Scientist: The binder covers a patch of loops and helices on a bacterial GNAT family acetyltransferase, a surface with exposed backbone and several basic side chains.

The target sequence is: MPGGYEISIDPHRLDVEVIHKFLAEESYWSPGIPRTVVERAIANSLCFGVYHGAAQIGLARVVTDKSTFALLADVFILEAHRGKGLSKWLMRCVVEHEDLQGLRRLLLLTSDAHGLYRQFGFEALGNPSRFMEIVRPDLYRSR

The starting minibinder, 83 residues long, is: MSPYEIAREKFFAVFDEYMAKDISDELRAKLEQIREDFLEDIERLEAQGPGVLPQVYDNAFDNYEGSLHYDYEMALEEEKARQ

Folding the sequences together gives this model.
């Protein structure tokens, strides 16, 4: 593991300013997300923070009942810390976490990392026609 | 150059650096699998057409560069543990 880095699920260590800035201003999947929405999301999720010393520099947010289902969301490493294998280490921590064992389904969406997630057992949906959604693509734009 | 071409060139440059190192056959096979996975992903993105944001290609490169680095570092740690 790279020196000086730590992964933790302690919710008191989460830095809402760092998380909100990245999701709202840097991410391609949630531009403009309000801070209050981020606060509620992390309070109701199992969040893995990636830390360099005291500074939070990454996240994986797991929406889960810890029993039947989980959705892995908002996985990121800040740009200055990329290329060091932190995403792969983070994924190992998520997949191996005791509260995420025994789930019937662990789901994610990705545009750019299928092979990375395949290494941890993820596969394309076996029957995509079973999945339906209501999508609101402009939800945060008017803010 | 297109975001596809940029990501591809950056990846192969890094990949070639790792493959030039004195690495085991086992590690070599792992890194080659990462290359195949990277190529599959960027070809999938390219097939979606010109609407794909350049940031998505940048993220693909970052993820796979990190994966190369991770596997290499794990192999070094494993080798040290045997000594």

How do they meet?

Colleague: The binder's third helix runs along the target's Arg82 to Gly85 loop, the helix carrying Lys88, and the stretch from Asp112 to Leu116. Its second helix faces target His114 and Arg118. All structures and outcomes here are computed, and none has been confirmed by experiment.

Scientist: What happens with the binder swaps Asp37Gln and Tyr70Asp?

Colleague: Predicted binding is much weaker. Asp37 forms a salt bridge with target Arg118, while Tyr70 rests against target Met1, Gly85, Lys88 and Trp89 and hydrogen-bonds to Arg92. The candidate cannot be placed reliably, so its new contacts are unknown and either swap could be responsible.

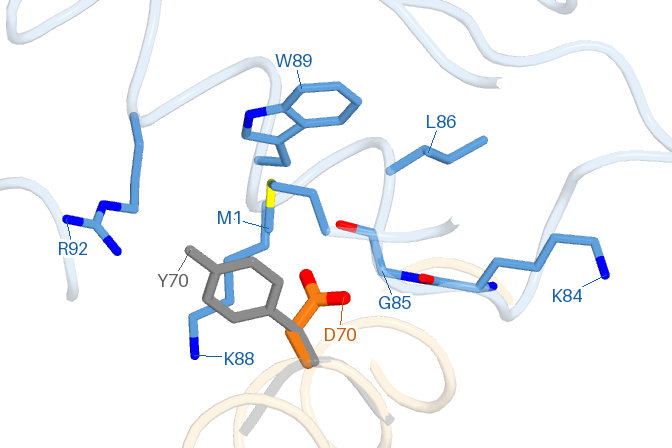
Tyr70Asp is overlaid on the earlier pose near target Met1, Lys88, Trp89 and Arg92, with the old side chain gray, the new one orange and target residues blue. Dashes in these pictures mark polar contacts in a single prediction; the text goes by what most predictions agree on, which may be fewer bonds.

Scientist: Back on the starting design, what about Ser67Gln?

Colleague: It is expected to hurt. Serine hydrogen-bonds to target Lys88, whereas the longer glutamine lies against Lys88 and Leu116 and bonds to Gln119 instead. Binder Asn63 also loses its bond to target Asp112. A short side chain seems to fit better, and serine stays.

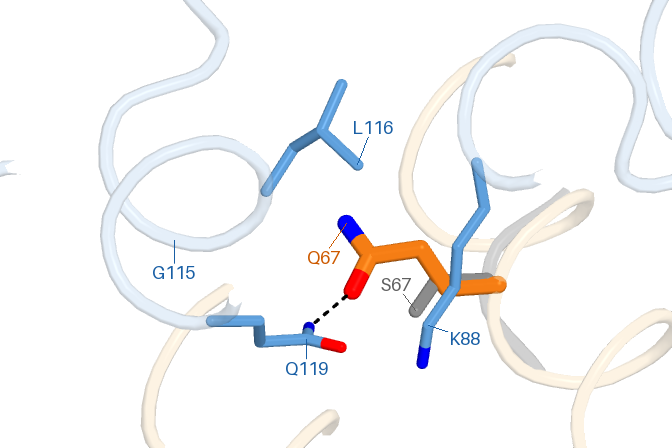
Ser67Gln is shown with target Lys88, Leu116 and Gln119.

Scientist: And Gly66Asp?

Colleague: This swap is predicted to strengthen binding, and the candidate becomes the working design. Glycine only grazes the target loop, but aspartate hydrogen-bonds to the target backbone from Gly83 through Lys88. Backbone NH groups are often exposed where a loop enters a helix, which probably makes a good nest for a carboxylate.

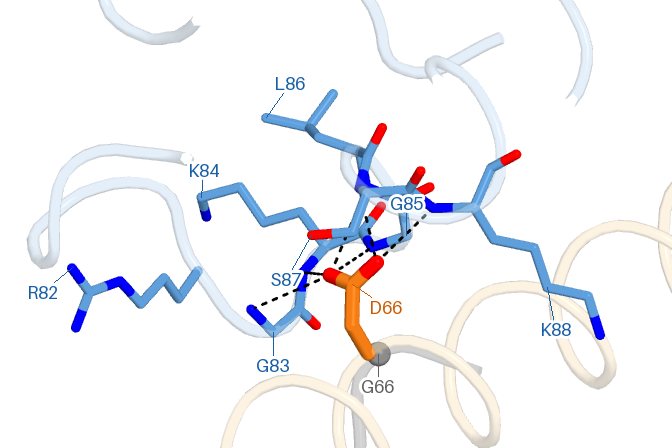
Gly66Asp is shown beside target Arg82 through Lys88.

Scientist: How do Arg44Asn and Val56Arg fare on top of that?

Colleague: They are expected to hurt badly and are dropped. Asn44 gives up arginine's hydrogen bond and packing with target His114. Arg56 still meets target Tyr28 and now hydrogen-bonds to Ser111, but binder Asn63 and Ser67 lose their bonds to the target. The two swaps' effects cannot be separated.

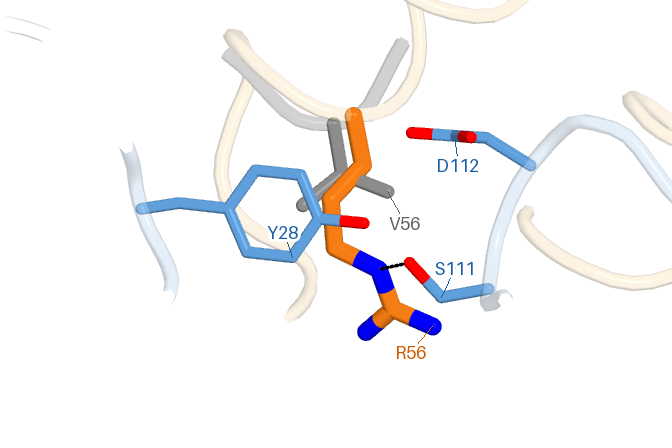
Val56Arg is shown with target Tyr28, Ser111 and Asp112.

Scientist: What about Phe12Leu, Asp62Ser and Asn63His together?

Colleague: Predicted binding is stronger, and all three join the working design. His63 trades asparagine's bond to target Asp112 for one to Ser87, and adds packing against Leu116. Ser62 gives up a salt bridge with target Arg82, and position 12 has no lasting contact either way. Histidine may fill its space better, though no candidate isolates it.

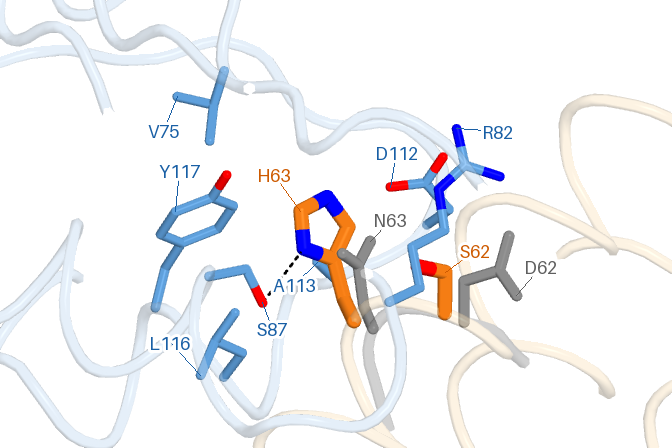
Asn63His and Asp62Ser are shown with target Arg82, Ser87, Asp112 and Leu116.

Scientist: What does Lys21Leu do?

Colleague: Predicted binding is essentially unchanged. Neither side chain on this binder loop stays in contact with the target, and lysine is retained.

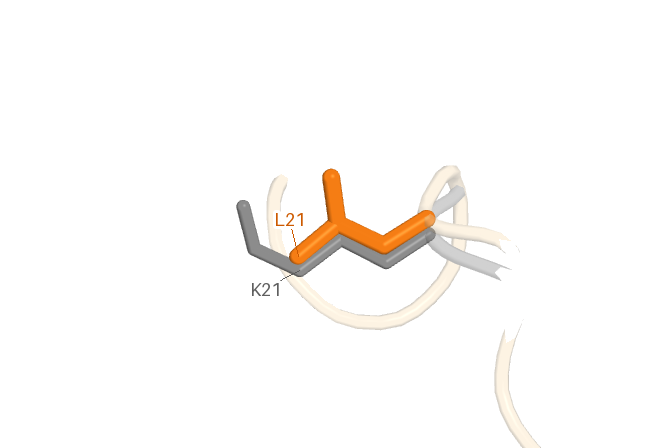
Lys21Leu is shown with no target residue near enough to draw.

Scientist: And Ala60Met with Tyr64Lys?

Colleague: That pair is predicted to weaken binding greatly, so it is set aside. Met60 sits against target Asp112, as alanine does. Lys64 still touches target Gly115 but lacks tyrosine's bond to that backbone and its packing on Ala113. Binder Asp41 also loses its bonds to target His114. Losing the ring or crowding position 60 might unsettle this patch.

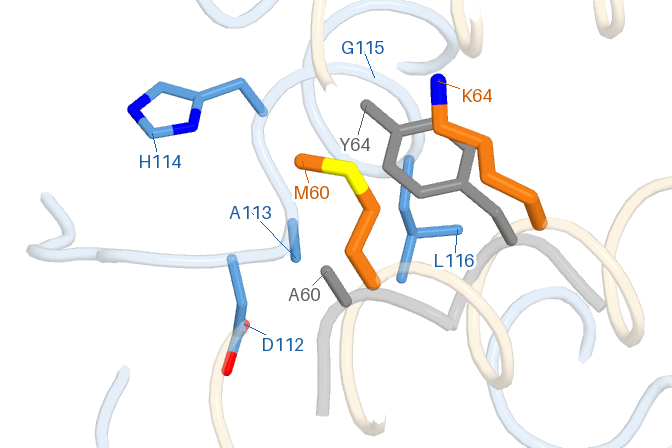
Tyr64Lys and Ala60Met are shown with target Asp112 through Leu116.

Scientist: How does Leu45Gly fare?

Colleague: Predicted binding is weaker, so leucine stays. It only brushes target Ser111 and glycine makes no lasting contact, so the contacts explain little. Glycine's flexibility may destabilize the binder's second helix.

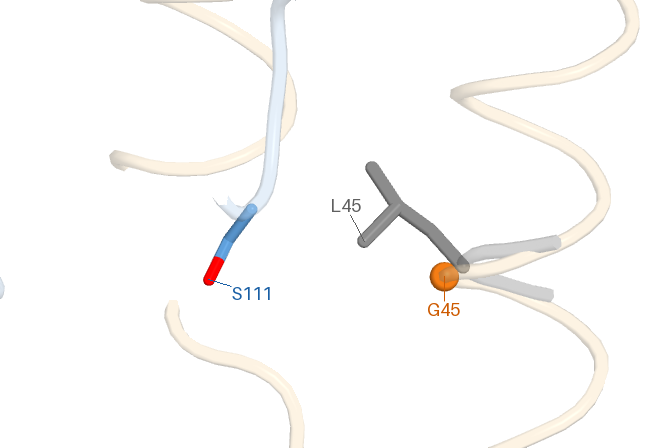
Leu45Gly is shown near target Ser111.

Scientist: What about Glu40Val with Asp71Leu?

Colleague: They are expected to hurt considerably, and neither is kept. Leu71 cannot make aspartate's salt bridge with target Lys88. Val40 loses only a glancing contact with target Arg118, although binder Asp37 also loses its bridge to that arginine. Lost charge pairing is a plausible cause.

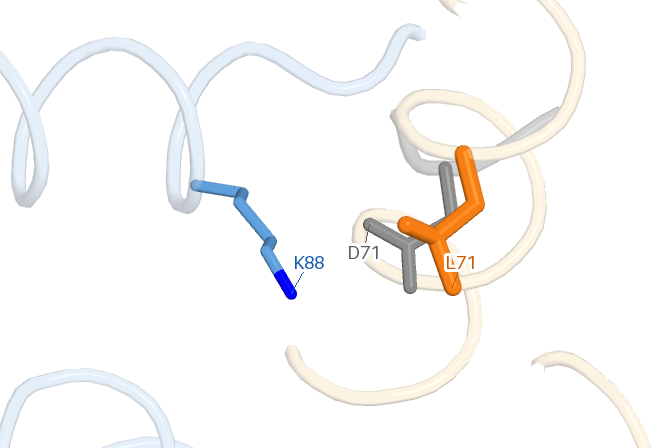
Asp71Leu is shown with target Lys88.

Scientist: And Glu46Ala with Ala60Ser?

Colleague: These are expected to help, and both enter the working design. Ser60 keeps alanine's packing against target Asp112 and adds a hydrogen bond to its backbone, with little extra bulk. Position 46 has no persistent target contact before or after, so serine is the likelier contributor, but that is an inference.

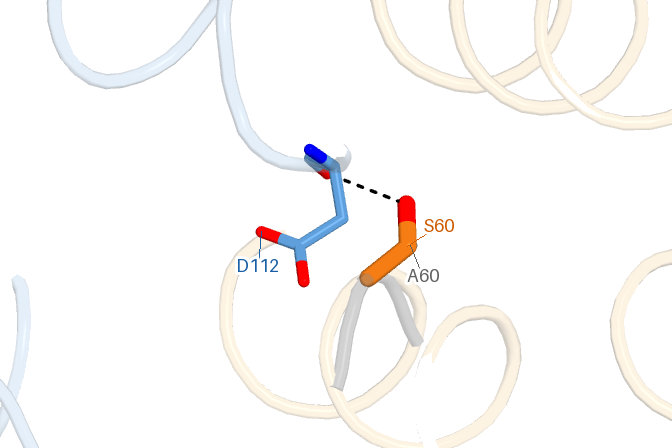
Ala60Ser is shown with target Asp112.

Scientist: What does Ser67Gln do in this background?

Colleague: Here it is predicted to weaken binding sharply, and serine stays. Glutamine again exchanges the bond to target Lys88 for one to Gln119, and binder His63 loses its bond to target Ser87. In both backgrounds, the extra length appears to disturb a neighbor.

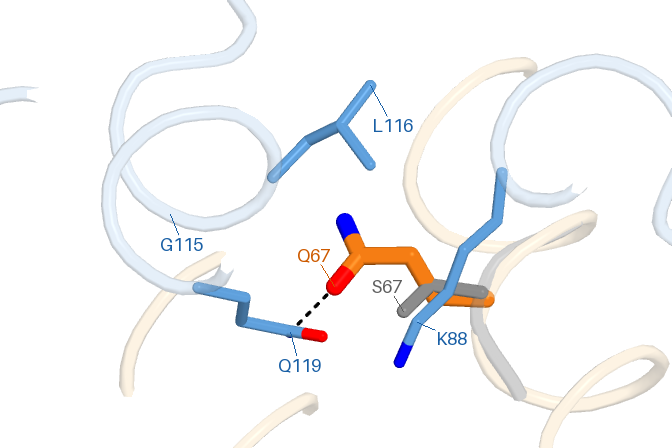
Ser67Gln is shown among target Lys88, Gly115, Leu116 and Gln119.

Scientist: And Asp71Leu on its own?

Colleague: Predicted binding is far weaker, so this swap does harm even without Glu40Val. The salt bridge to target Lys88 gives way to a faint touch, and binder Ser67 and His63 lose their hydrogen bonds too. Aspartate, which is retained, may hold the lysine in place for a wider polar network.

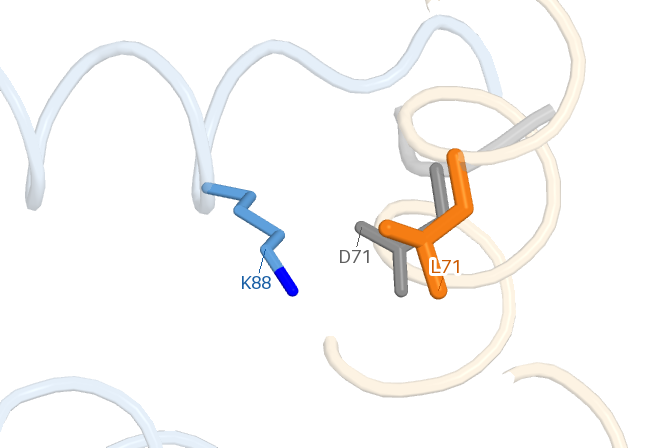
Asp71Leu is shown beside target Lys88.

Scientist: How about Leu53Ile with Asp66Phe?

Colleague: The pair is expected to hurt severely and is discarded. No dependable bound arrangement emerges. Leu53 only skims target Tyr28, whereas Asp66 bonds to the target backbone around Gly85, so the likelier problem is a bulky ring that cannot replace those bonds.

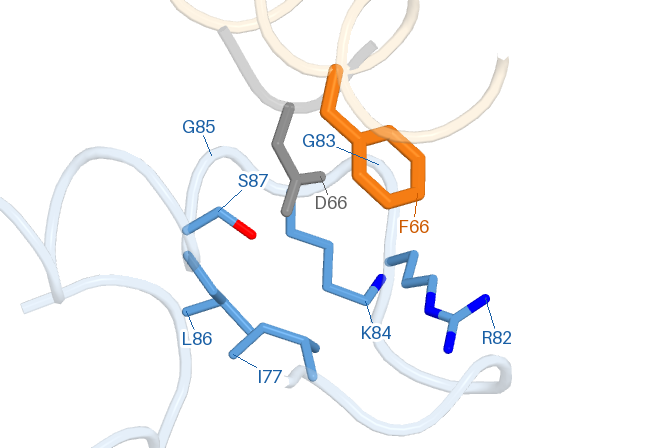
Asp66Phe is shown with target Ile77 and Arg82 through Ser87.

Scientist: And Val56Met with Asp66Glu?

Colleague: Predicted binding is again much weaker, and the working design stands. Met56 keeps valine's contact with target Tyr28. Glu66 still bonds to the target loop's backbone, but the bonds from binder positions 66 and 63 to the side chain of target Ser87 disappear. Glutamate may be too long for the nest, though methionine could share the blame.

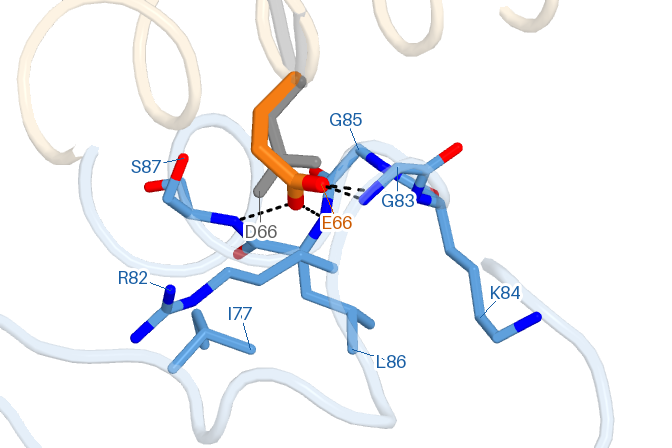
Asp66Glu is shown against target Ile77 and Arg82 through Ser87.

Scientist: What comes of Asn59Asp, Ser60Ala and His63Leu?

Colleague: Predicted binding stays about level, and the swaps are not adopted. Asp59 loses a hydrogen bond to target Asp112 and puts a like charge beside it, while Ala60 bonds to that residue through backbone. Leu63 keeps contact with target Leu116 but not the bond to Ser87, so that bond seems dispensable here. New target contacts from binder Asp41 may compensate.

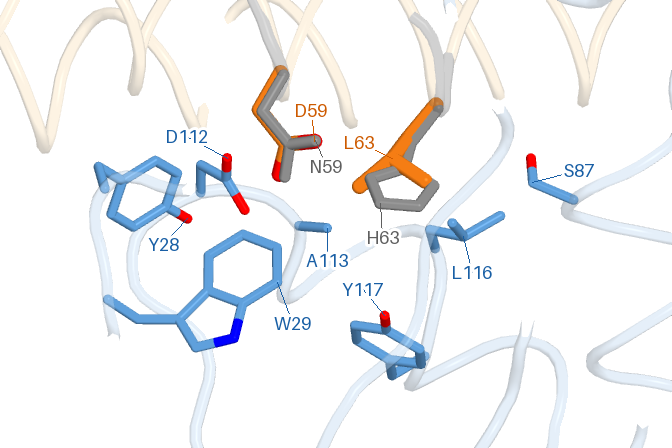
His63Leu and Asn59Asp are shown with target Tyr28, Ser87, Asp112 and Leu116.

Scientist: What about Glu40Met, Asn59Leu and Ser60Pro?

Colleague: Together they are predicted to weaken binding substantially, and none is kept. Positions 59 and 60 both lose hydrogen bonds to target Asp112, with Leu59 lying against target Tyr28 and Trp29. Met40 loses a marginal contact with target Arg118. Proline may also distort the third helix, consistent with binder Gln55 and Val56 leaving target Tyr28.

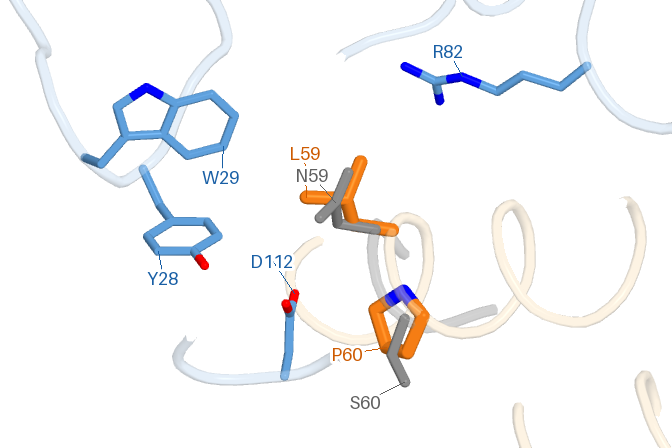
Asn59Leu and Ser60Pro are shown with target Tyr28, Trp29, Arg82 and Asp112.

Scientist: And Ser60Gln, Tyr64His and Met74Trp?

Colleague: This candidate is expected to bind far more weakly and is dropped. It replaces Ser60 and Tyr64, which bond to the target backbone at Asp112 and Gly115, and Met74, which just reaches target Arg92. Its placement is too uncertain for contacts to explain the result.

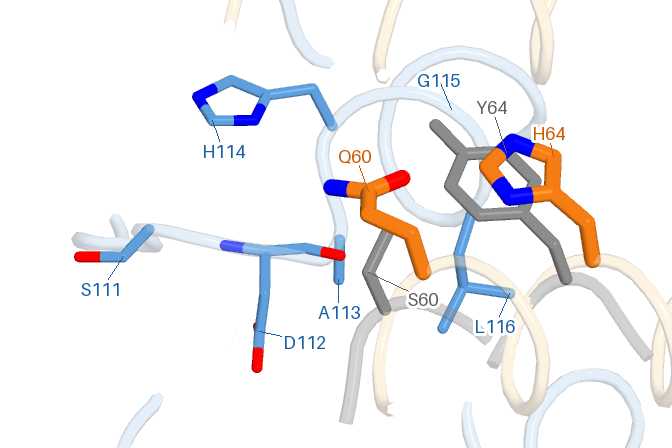
Tyr64His and Ser60Gln are shown with target Ser111 through Leu116.

Scientist: Which design comes out best overall?

Colleague: The one carrying Phe12Leu, Glu46Ala, Ala60Ser, Asp62Ser, Asn63His and Gly66Asp. Its predicted binding is much stronger than the starting design's, and its interface is modelled with confidence.

Its sequence is: MSPYEIAREKFLAVFDEYMAKDISDELRAKLEQIREDFLEDIERLAAQGPGVLPQVYDNSFSHYEDSLHYDYEMALEEEKARQ

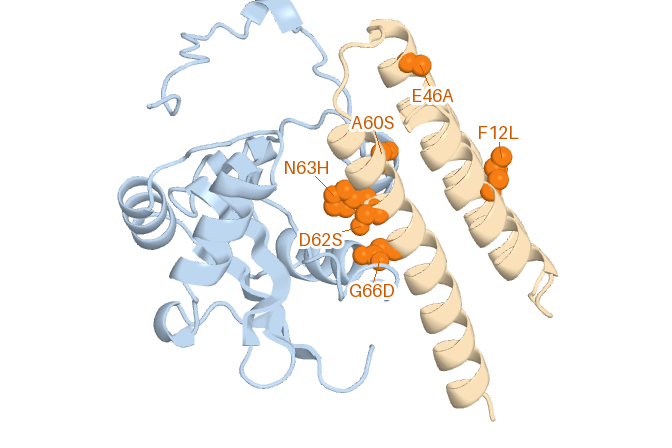
The final complex is shown with the target pale blue, the binder pale orange and side chains that differ from the start as orange spheres.

Scientist: So what does this target want from a binder?

Colleague: The predictions most clearly favor aspartate at binder position 66, nestled against the target backbone around Gly85, and aspartate at 71 with a small serine at 67 to engage target Lys88. With less certainty, because the swaps come in groups, they favor tyrosines at 64 and 70, a small residue at 60 beside target Asp112, and a side chain at 63 that packs against target Leu116. On the binder's second helix, Asp37, Asp41 and Arg44 supply polar contacts with target Arg118 and His114 that look worth keeping.

The predictions argue against longer or bulkier side chains at 60, 66 and 67, against a hydrophobic replacement for Asp71, and against introducing glycine at 45 or proline at 60, where the binder's helices probably need to hold their shape.